How does a small helical protein grip a patch of β-strands and loops where oily and aromatic side chains lie among charged ones? It has to cover the nonpolar surface without leaving polar groups buried and unpaired. That is the problem posed by this site on a bacterial hydrogenase formation chaperone of the HypC/HybG/HupF family.

Target sequence: MCLGVPGKIVDIYEKSSLRMGKVDFSGVTREACLEYVPDAQIGDYTVIHVGFAISLLSEEEAMASLETLREIVDLEDELGLNDPISGQTSTNQSTS

Starting design, an 82-residue minibinder: PLSIIDFELEYEDKMIDAIKNGKIEDIYEIFKEIKAMDLSNKEKRIRYYAIMALAERLGPGFKDAKEIMKKLRKAYERFLNQ

The two are predicted to dock like this:
Amino acid sequence: MCLGVPGKIVDIYEKSSLRMGKVDFSGVTREACLEYVPDAQIGDYTVIHVGFAISLLSEEEAMASLETLREIVDLEDELGLNDPISGQTSTNQSTS
Amino acid sequence: PLSIIDFELEYEDKMIDAIKNGKIEDIYEIFKEIKAMDLSNKEKRIRYYAIMALAERLGPGFKDAKEIMKKLRKAYERFLNQ
């Protein structure tokens, strides 16, 4: 679970008198306590810190954040600063 | 917000030491400390959960953590049912 990476709330339930949720991070789900984001609804985006959802984001904010993170990873890969972590974008070689 | 993050940071070193060295009694003492706090029952439950979440983050780093995590979950459930 990455600090600052938004995930989508896909389920909300009560467990031991705590409001809990399942949060989807591109196909990997994690449980989080929602007690610090009482307005959270299924479909909202959130950021998780050590088992707690700590903020809510609109879909637009979440998509912008994810695109920014993708751009940072792509830039680092292009500049050779880190080992490739994200899937490589397969670019067909332009021979035109 | 910040208060639960500060709580997790305060207990992180104790949790690392307890899990690494099999000192489950140190974690039980953390639960007893939470129970004695001047907090509502819900706020105590949040903190019991925070200790479990911290343990789940820390536990995979240690080979023999599986049995400690099993015992810890039983203690967590016991404190929740009080």
């Amino acid at each position: 679970m990455c600090l600052g990476v938004p995930g989508k709330i896909v389920d909300i339930y009560e467990k031991s008198s705590l409001r809990m949720g399942k949060v989807d991070f591109s196909g990997v789900t994690r449980e989080a306590c929602l007690e610090y984001v009482p307005d959270a609804q299924i479909g909202d985006y959130t950021v998780i810190h050590v088992g707690f959802a700590i903020s809510l984001l609109s879909e637009e904010e979440a998509m912008a954040s994810l695109e920014t993170l993708r751009e940072i990873v792509d830039l680092e890969d292009e500049l050779g600063l880190n080992d490739p972590i994200s899937g490589q974008t397969s670019t067909n070689q332009s021979t035109s | 917000p910040l208060s639960i993050i500060d709580f997790e940071l305060e207990y992180e070193d104790k949790m690392i030491d307890a899990i690494k060295n099999g000192k489950i009694e140190d974690i039980y003492e953390i639960f007893k400390e939470i129970k004695a706090m001047d907090l509502s029952n819900k706020e105590k439950r949040i903190r019991y959960y925070a200790i479990m979440a911290l343990a789940e983050r820390l536990g995979p780093g240690f080979k023999d953590a599986k049995e400690i995590m099993k015992k810890l979950r039983k203690a967590y459930e016991r404190f929740l049912n009080q």

All structures and binding outcomes here come from computation, not measurement. Each mutant is made from, and compared with, the best design so far, called the incumbent. Changes are always in the binder, and target residues are identified as such.

## R45Y

What does R45Y do in the binder's helix 3? It is predicted to weaken binding. Arginine rests against target L18, and tyrosine keeps that contact while adding target S17. The extra reach may not repay the loss of a flexible, positively charged side chain.

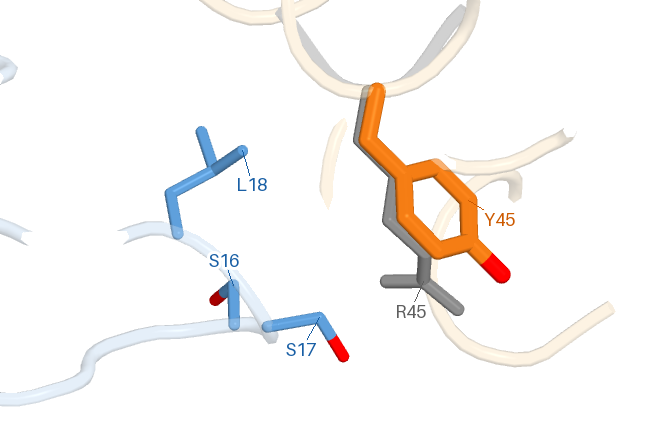
R45Y beside target S16, S17 and L18, with the old side chain in gray, the new one in orange and target residues in blue. In every panel, a dashed line is a polar contact in that particular model; the text follows the consensus of the predictions, so the two can differ.

## E8K/L80F

How does E8K/L80F, in helices 1 and 4, fare? Predicted affinity is lower. E8 lies against target V50 and F52, whereas lysine reaches only V50. F80 adds target K15 and L18 to leucine's contact with target S16, but Y49 loses target L18 and P1 leaves target Y36. Either change could be responsible.

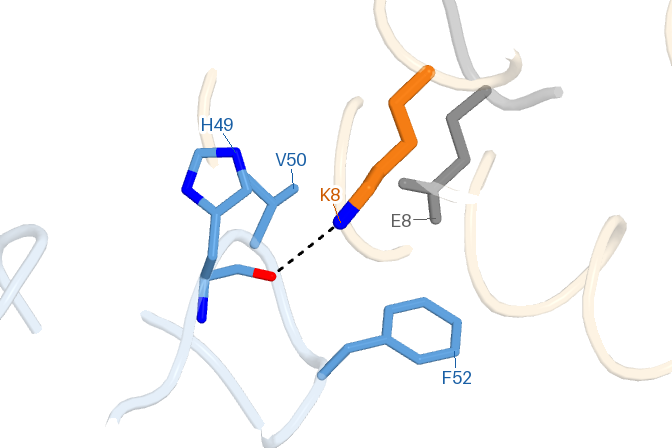
E8K with target H49, V50 and F52.

## I4L/I46M

What if I4L/I46M replaces isoleucines in helices 1 and 3? The mutant is a poorer predicted binder. Both positions still meet target Y36 and F52, and position 46 keeps target E35. However, P1, I5 and E8 lose target Y36, H49 and F52, respectively, so similarly oily side chains of a different shape may shift helix 1.

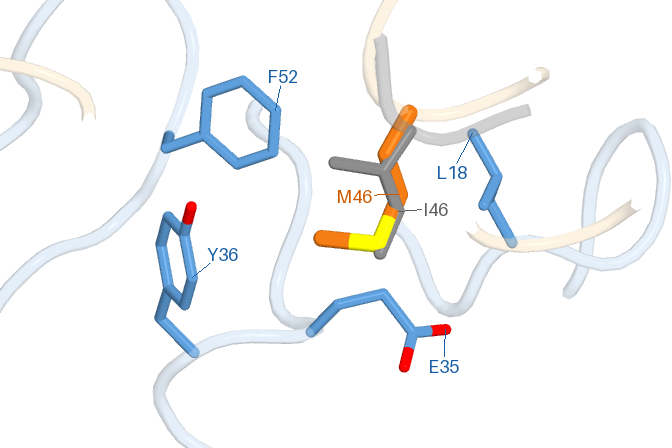
I46M with target L18, E35, Y36 and F52.

## K42G/Y49K

What follows from K42G/Y49K in helix 3? The pair is predicted to destabilize the complex greatly. In the incumbent, K42 forms a salt bridge with target E35, while Y49 nestles among target L18, M20, C33, G51 and F52 and hydrogen bonds to the G51 backbone. The mutant docks differently: K49 pairs with target E71 and leans on target I72 and L75, while G42 grazes target L75 and L79. Removing the bridge and the ring together probably leaves too little to hold the original site.

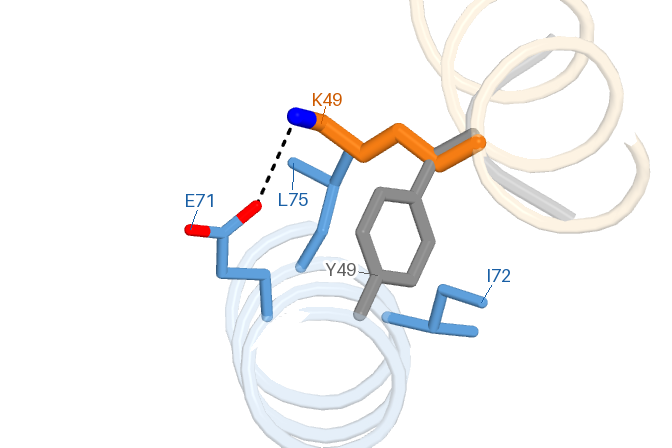
Y49K with target E71, I72 and L75, the old binder overlaid on the new pose.

## R45M/A53V

How does helix 3 take R45M/A53V? Predicted affinity is far lower. R45 and A53 originally touch target L18 and V50, respectively, but the mutant cannot be placed reliably, so no new contacts explain the result. The lost charge, crowding by the branched valine, or both may contribute.

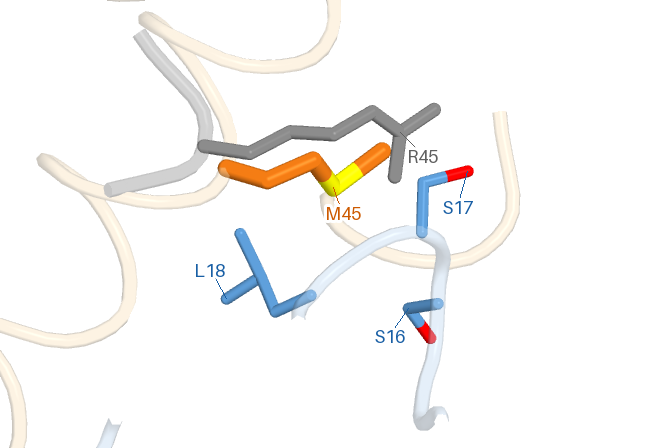
R45M with target S16, S17 and L18.

## I4M

What does I4M alone do in helix 1? It is predicted to be deleterious. Methionine keeps target F52 but trades target Y36 for V50. E8 gains a hydrogen bond to target H49 while leaving target V50 and F52, and I5 loses target H49. Isoleucine's particular branched shape may help seat this helix.

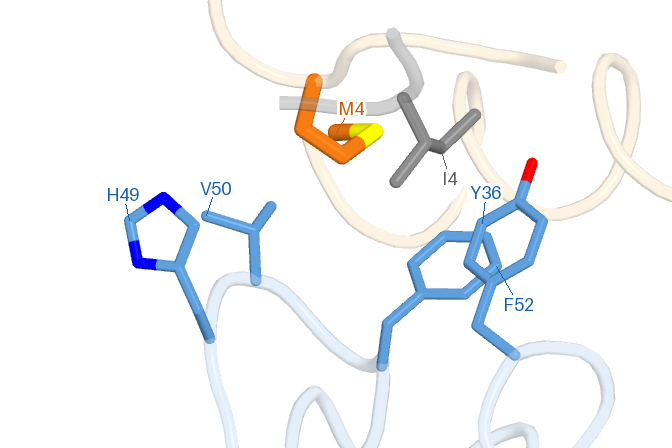
I4M with target Y36, H49, V50 and F52.

## P1F/R57K

What about P1F/R57K, at the N-terminus and in helix 3? The pair is predicted to be neutral and is not kept. Proline rests on target Y36, which phenylalanine only brushes. Lysine meets target V50 as arginine does, plausibly because both offer a long hydrocarbon stem.

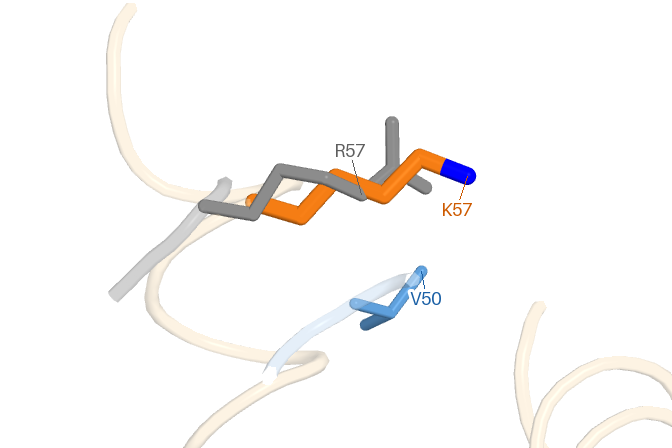
R57K with target V50.

## A50F

What happens when A50F puts a ring in helix 3? Binding is predicted to weaken sharply. Alanine sits against target F52, and phenylalanine touches target V50 as well. Although E8 gains a hydrogen bond to target Y36, binder P1, I4 and I5 lose target Y36, F52 and H49, respectively. The ring probably acts as a wedge, displacing helix 1.

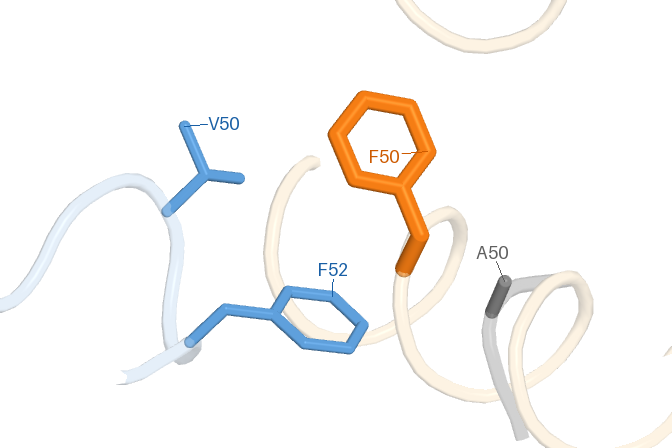
A50F with target V50 and F52.

## Y49W

What happens when Y49W enlarges a ring in helix 3? The change is predicted to strengthen binding, and this mutant becomes the incumbent. Tryptophan keeps tyrosine's contacts with target M20 and F52 and the hydrogen bond to the target G51 backbone. It gives up packing against target L18, C33 and G51 and reaches target E31. The indole may suit this surface because it combines a broad nonpolar face with an NH donor.

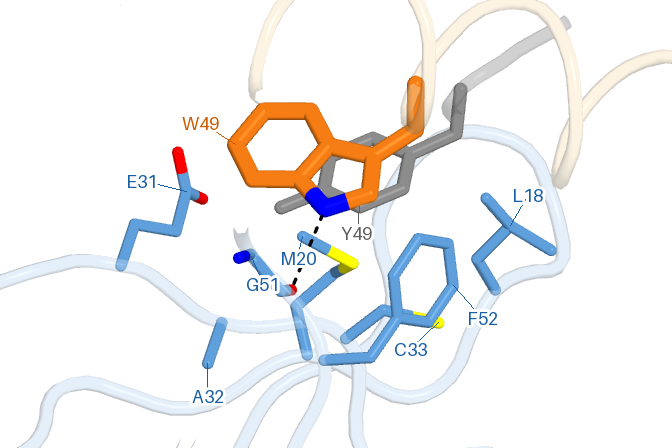
Y49W with target L18, M20, E31, C33, G51 and F52.

## I46L/W49H

How does I46L/W49H, about a helical turn apart, compare? It is predicted to destabilize the complex. Histidine retains target F52 and the bond to target G51, but lacks tryptophan's contacts with target M20 and E31. Leucine keeps target L18 and E35 but loses target F52, and K42 leaves target L18. The hydrogen bond apparently cannot make up for thinner packing.

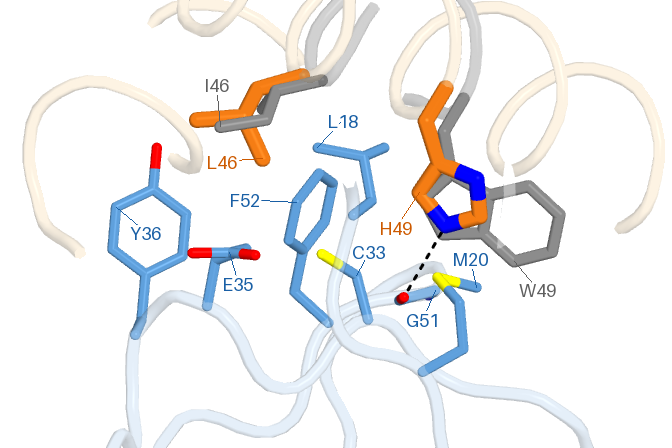
I46L/W49H with target L18, M20, E35, G51 and F52.

## P1I/A53W

What comes of P1I/A53W, at the N-terminus and in helix 3? This is a far poorer predicted binder. P1 and A53 touch target Y36 and V50, respectively, in the incumbent, but no trustworthy arrangement emerges for the mutant. Since position 1 accepts phenylalanine in an earlier pair, crowding by W53 is the likelier cause, though it is not tested alone.

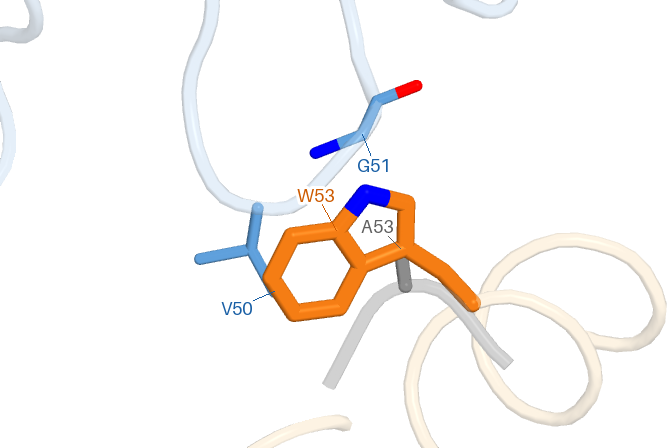
A53W with target V50 and G51.

## L2F/I5F

What comes of L2F/I5F, in the opening loop and helix 1? Predicted affinity is higher, and both changes join Y49W in the incumbent. L2 has no lasting target contact, whereas F2 lies against target Y36 and F52. F5 keeps isoleucine's contact with target H49 and extends to target I54.

The neighbors adjust too. I4 shifts from target Y36 to target H49 and V50, E8 exchanges target F52 for a hydrogen bond to target H49, and P1 leaves target Y36. The new rings plausibly cover this largely aromatic patch more fully, though neither can be credited separately.

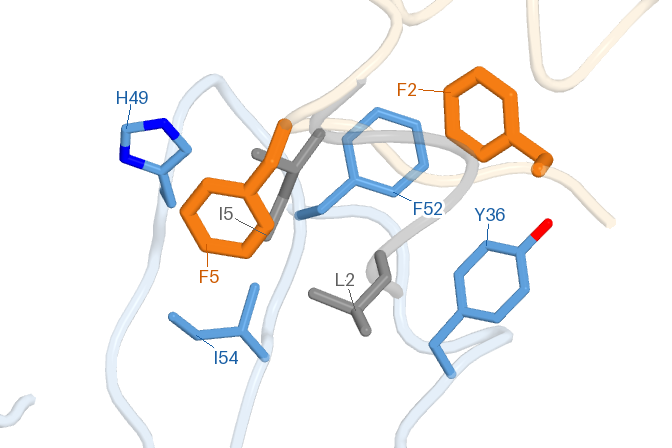
L2F/I5F with target Y36, H49, F52 and I54.

## R45Q/A50F

How does this incumbent respond to R45Q/A50F in helix 3? The pair is predicted to be strongly deleterious. Glutamine stays against target S16 and L18 but lacks the hydrogen bond that R45 now makes to the S16 backbone. F50 again adds target V50 to F52, while F2 loses target F52 and I4 loses target H49 and V50. The resemblance to A50F alone suggests the same wedging.

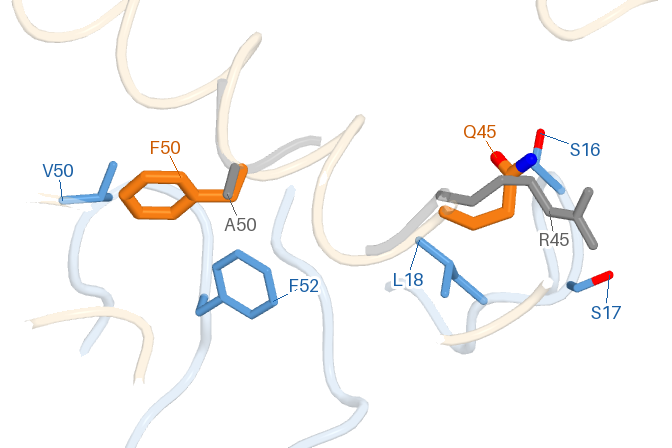
R45Q/A50F with target S16, L18, V50 and F52.

## R45K

What does R45K, which conserves the charge, do? Predicted affinity is about the same, and arginine stays. Lysine keeps target L18 but loses both the packing and the backbone hydrogen bond at target S16. That bond thus seems dispensable; set beside R45Y, the result suggests that a flexible, positive side chain matters more.

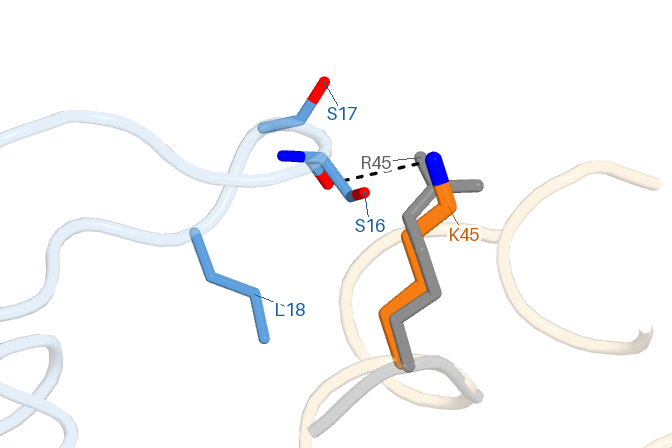
R45K with target S16, S17 and L18.

## F2Y/I4V

Where does F2Y/I4V, near the N-terminus, lead? It is predicted to weaken binding. Unlike F2 on target Y36 and F52, tyrosine finds no stable partner. Valine keeps target F52 but moves from target H49 and V50 to Y36. F5 gains target F52, yet E8 loses its bond to target H49, K42 leaves target L18 and I46 leaves target Y36. The added hydroxyl, the shorter valine or both may unsettle the fit.

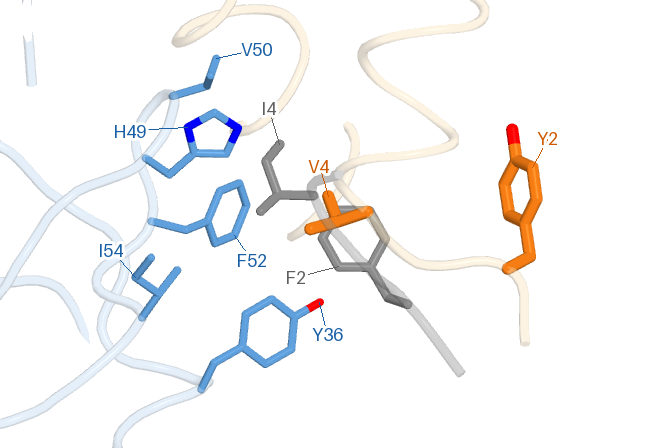
F2Y/I4V with target Y36, H49, V50, F52 and I54.

## E8W/E56Q

What if E8W/E56Q removes negative charges from helices 1 and 3? Predicted affinity is much lower. W8 spreads over target H49, V50 and F52 in place of glutamate's hydrogen bond to H49, while F2 loses target F52 and I4 loses target H49 and V50. E56 only skims target R30, and Q56 has no persistent contact. The likelier explanation is therefore that tryptophan displaces its own neighbors.

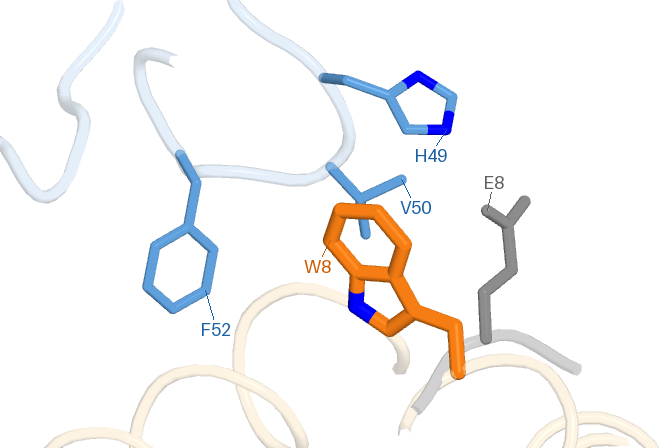
E8W with target H49, V50 and F52.

## A53S/R57K

What is the effect of A53S/R57K in helix 3? It is predicted to be neutral, so the incumbent stands. Serine touches target V50 just as alanine does, while lysine loosens arginine's contact there to a glancing approach to target H49 and V50. Alongside the valine and tryptophan mutants, this suggests that small size matters more than polarity at position 53.

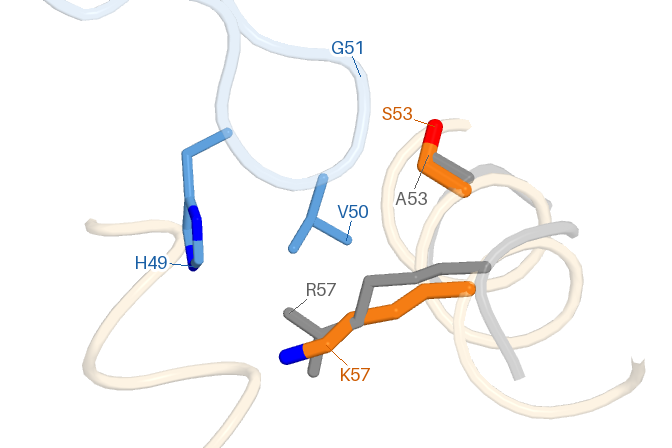
A53S/R57K with target H49, V50 and G51.

## F2I/W49Y

How does F2I/W49Y, which restores the original tyrosine, fare? The mutant is a poorer predicted binder. I2 makes a backbone hydrogen bond to target Y36 instead of phenylalanine's packing on target Y36 and F52. Y49 regains target L18, C33 and G51 as packing partners and keeps the G51 hydrogen bond, but gives up target E31; K42 loses target L18. The reversal of Y49W probably contributes, leaving the cost of F2I uncertain.

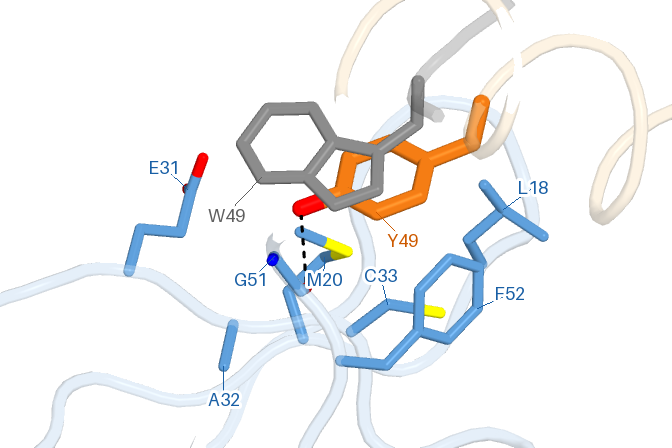
W49Y with target L18, M20, E31, C33, G51 and F52.

## I4L

What does I4L, an exchange of isomers in helix 1, do alone? It is predicted to destabilize the complex. Leucine meets target H49, V50 and F52 just as isoleucine does, but neighboring F5 loses target I54. Moving the branch point may nudge the helix enough to disturb that ring.

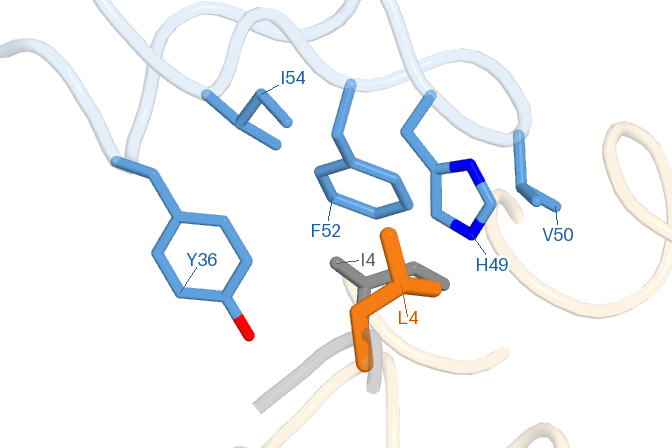
I4L with target Y36, H49, V50, F52 and I54.

## What does this target want?

The best design overall carries L2F/I5F/Y49W. It is a far better predicted binder than the start, with a confidently modelled interface.

Final sequence: PFSIFDFELEYEDKMIDAIKNGKIEDIYEIFKEIKAMDLSNKEKRIRYWAIMALAERLGPGFKDAKEIMKKLRKAYERFLNQ

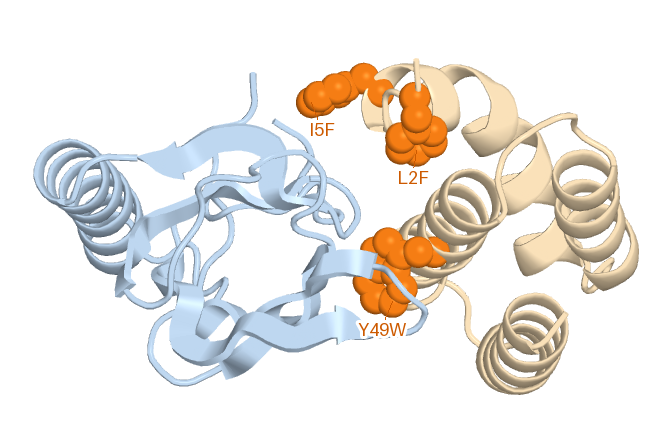
The final complex, with the target in pale blue, the binder in pale orange and the side chains changed by L2F/I5F/Y49W as orange spheres.

The predictions favor a binder that surrounds target V50 and F52 with closely fitted nonpolar side chains. In helix 3, that means tryptophan at 49, covering target M20, E31 and F52 and bonding to the target G51 backbone, with I46 alongside. Near the N-terminus, it means phenylalanines at 2 and 5, favored as a pair, across target Y36, F52, H49 and I54. Between them, position 4 prefers isoleucine to leucine or methionine.

Around this core, the predictions favor a flexible, positive residue at 45, either arginine or lysine. They also support keeping K42 paired with target E35 and E8 bonded to target H49, although neither is changed in isolation. Position 57 tolerates lysine as well as arginine.

What they disfavor is bulk where helix 3 lies close to the target. Position 50 does much better with alanine than phenylalanine, and position 53 appears to need something as small as alanine or serine. A large ring at 50, and probably at 8, is best avoided, since in the models it gains its contacts at the expense of its neighbors.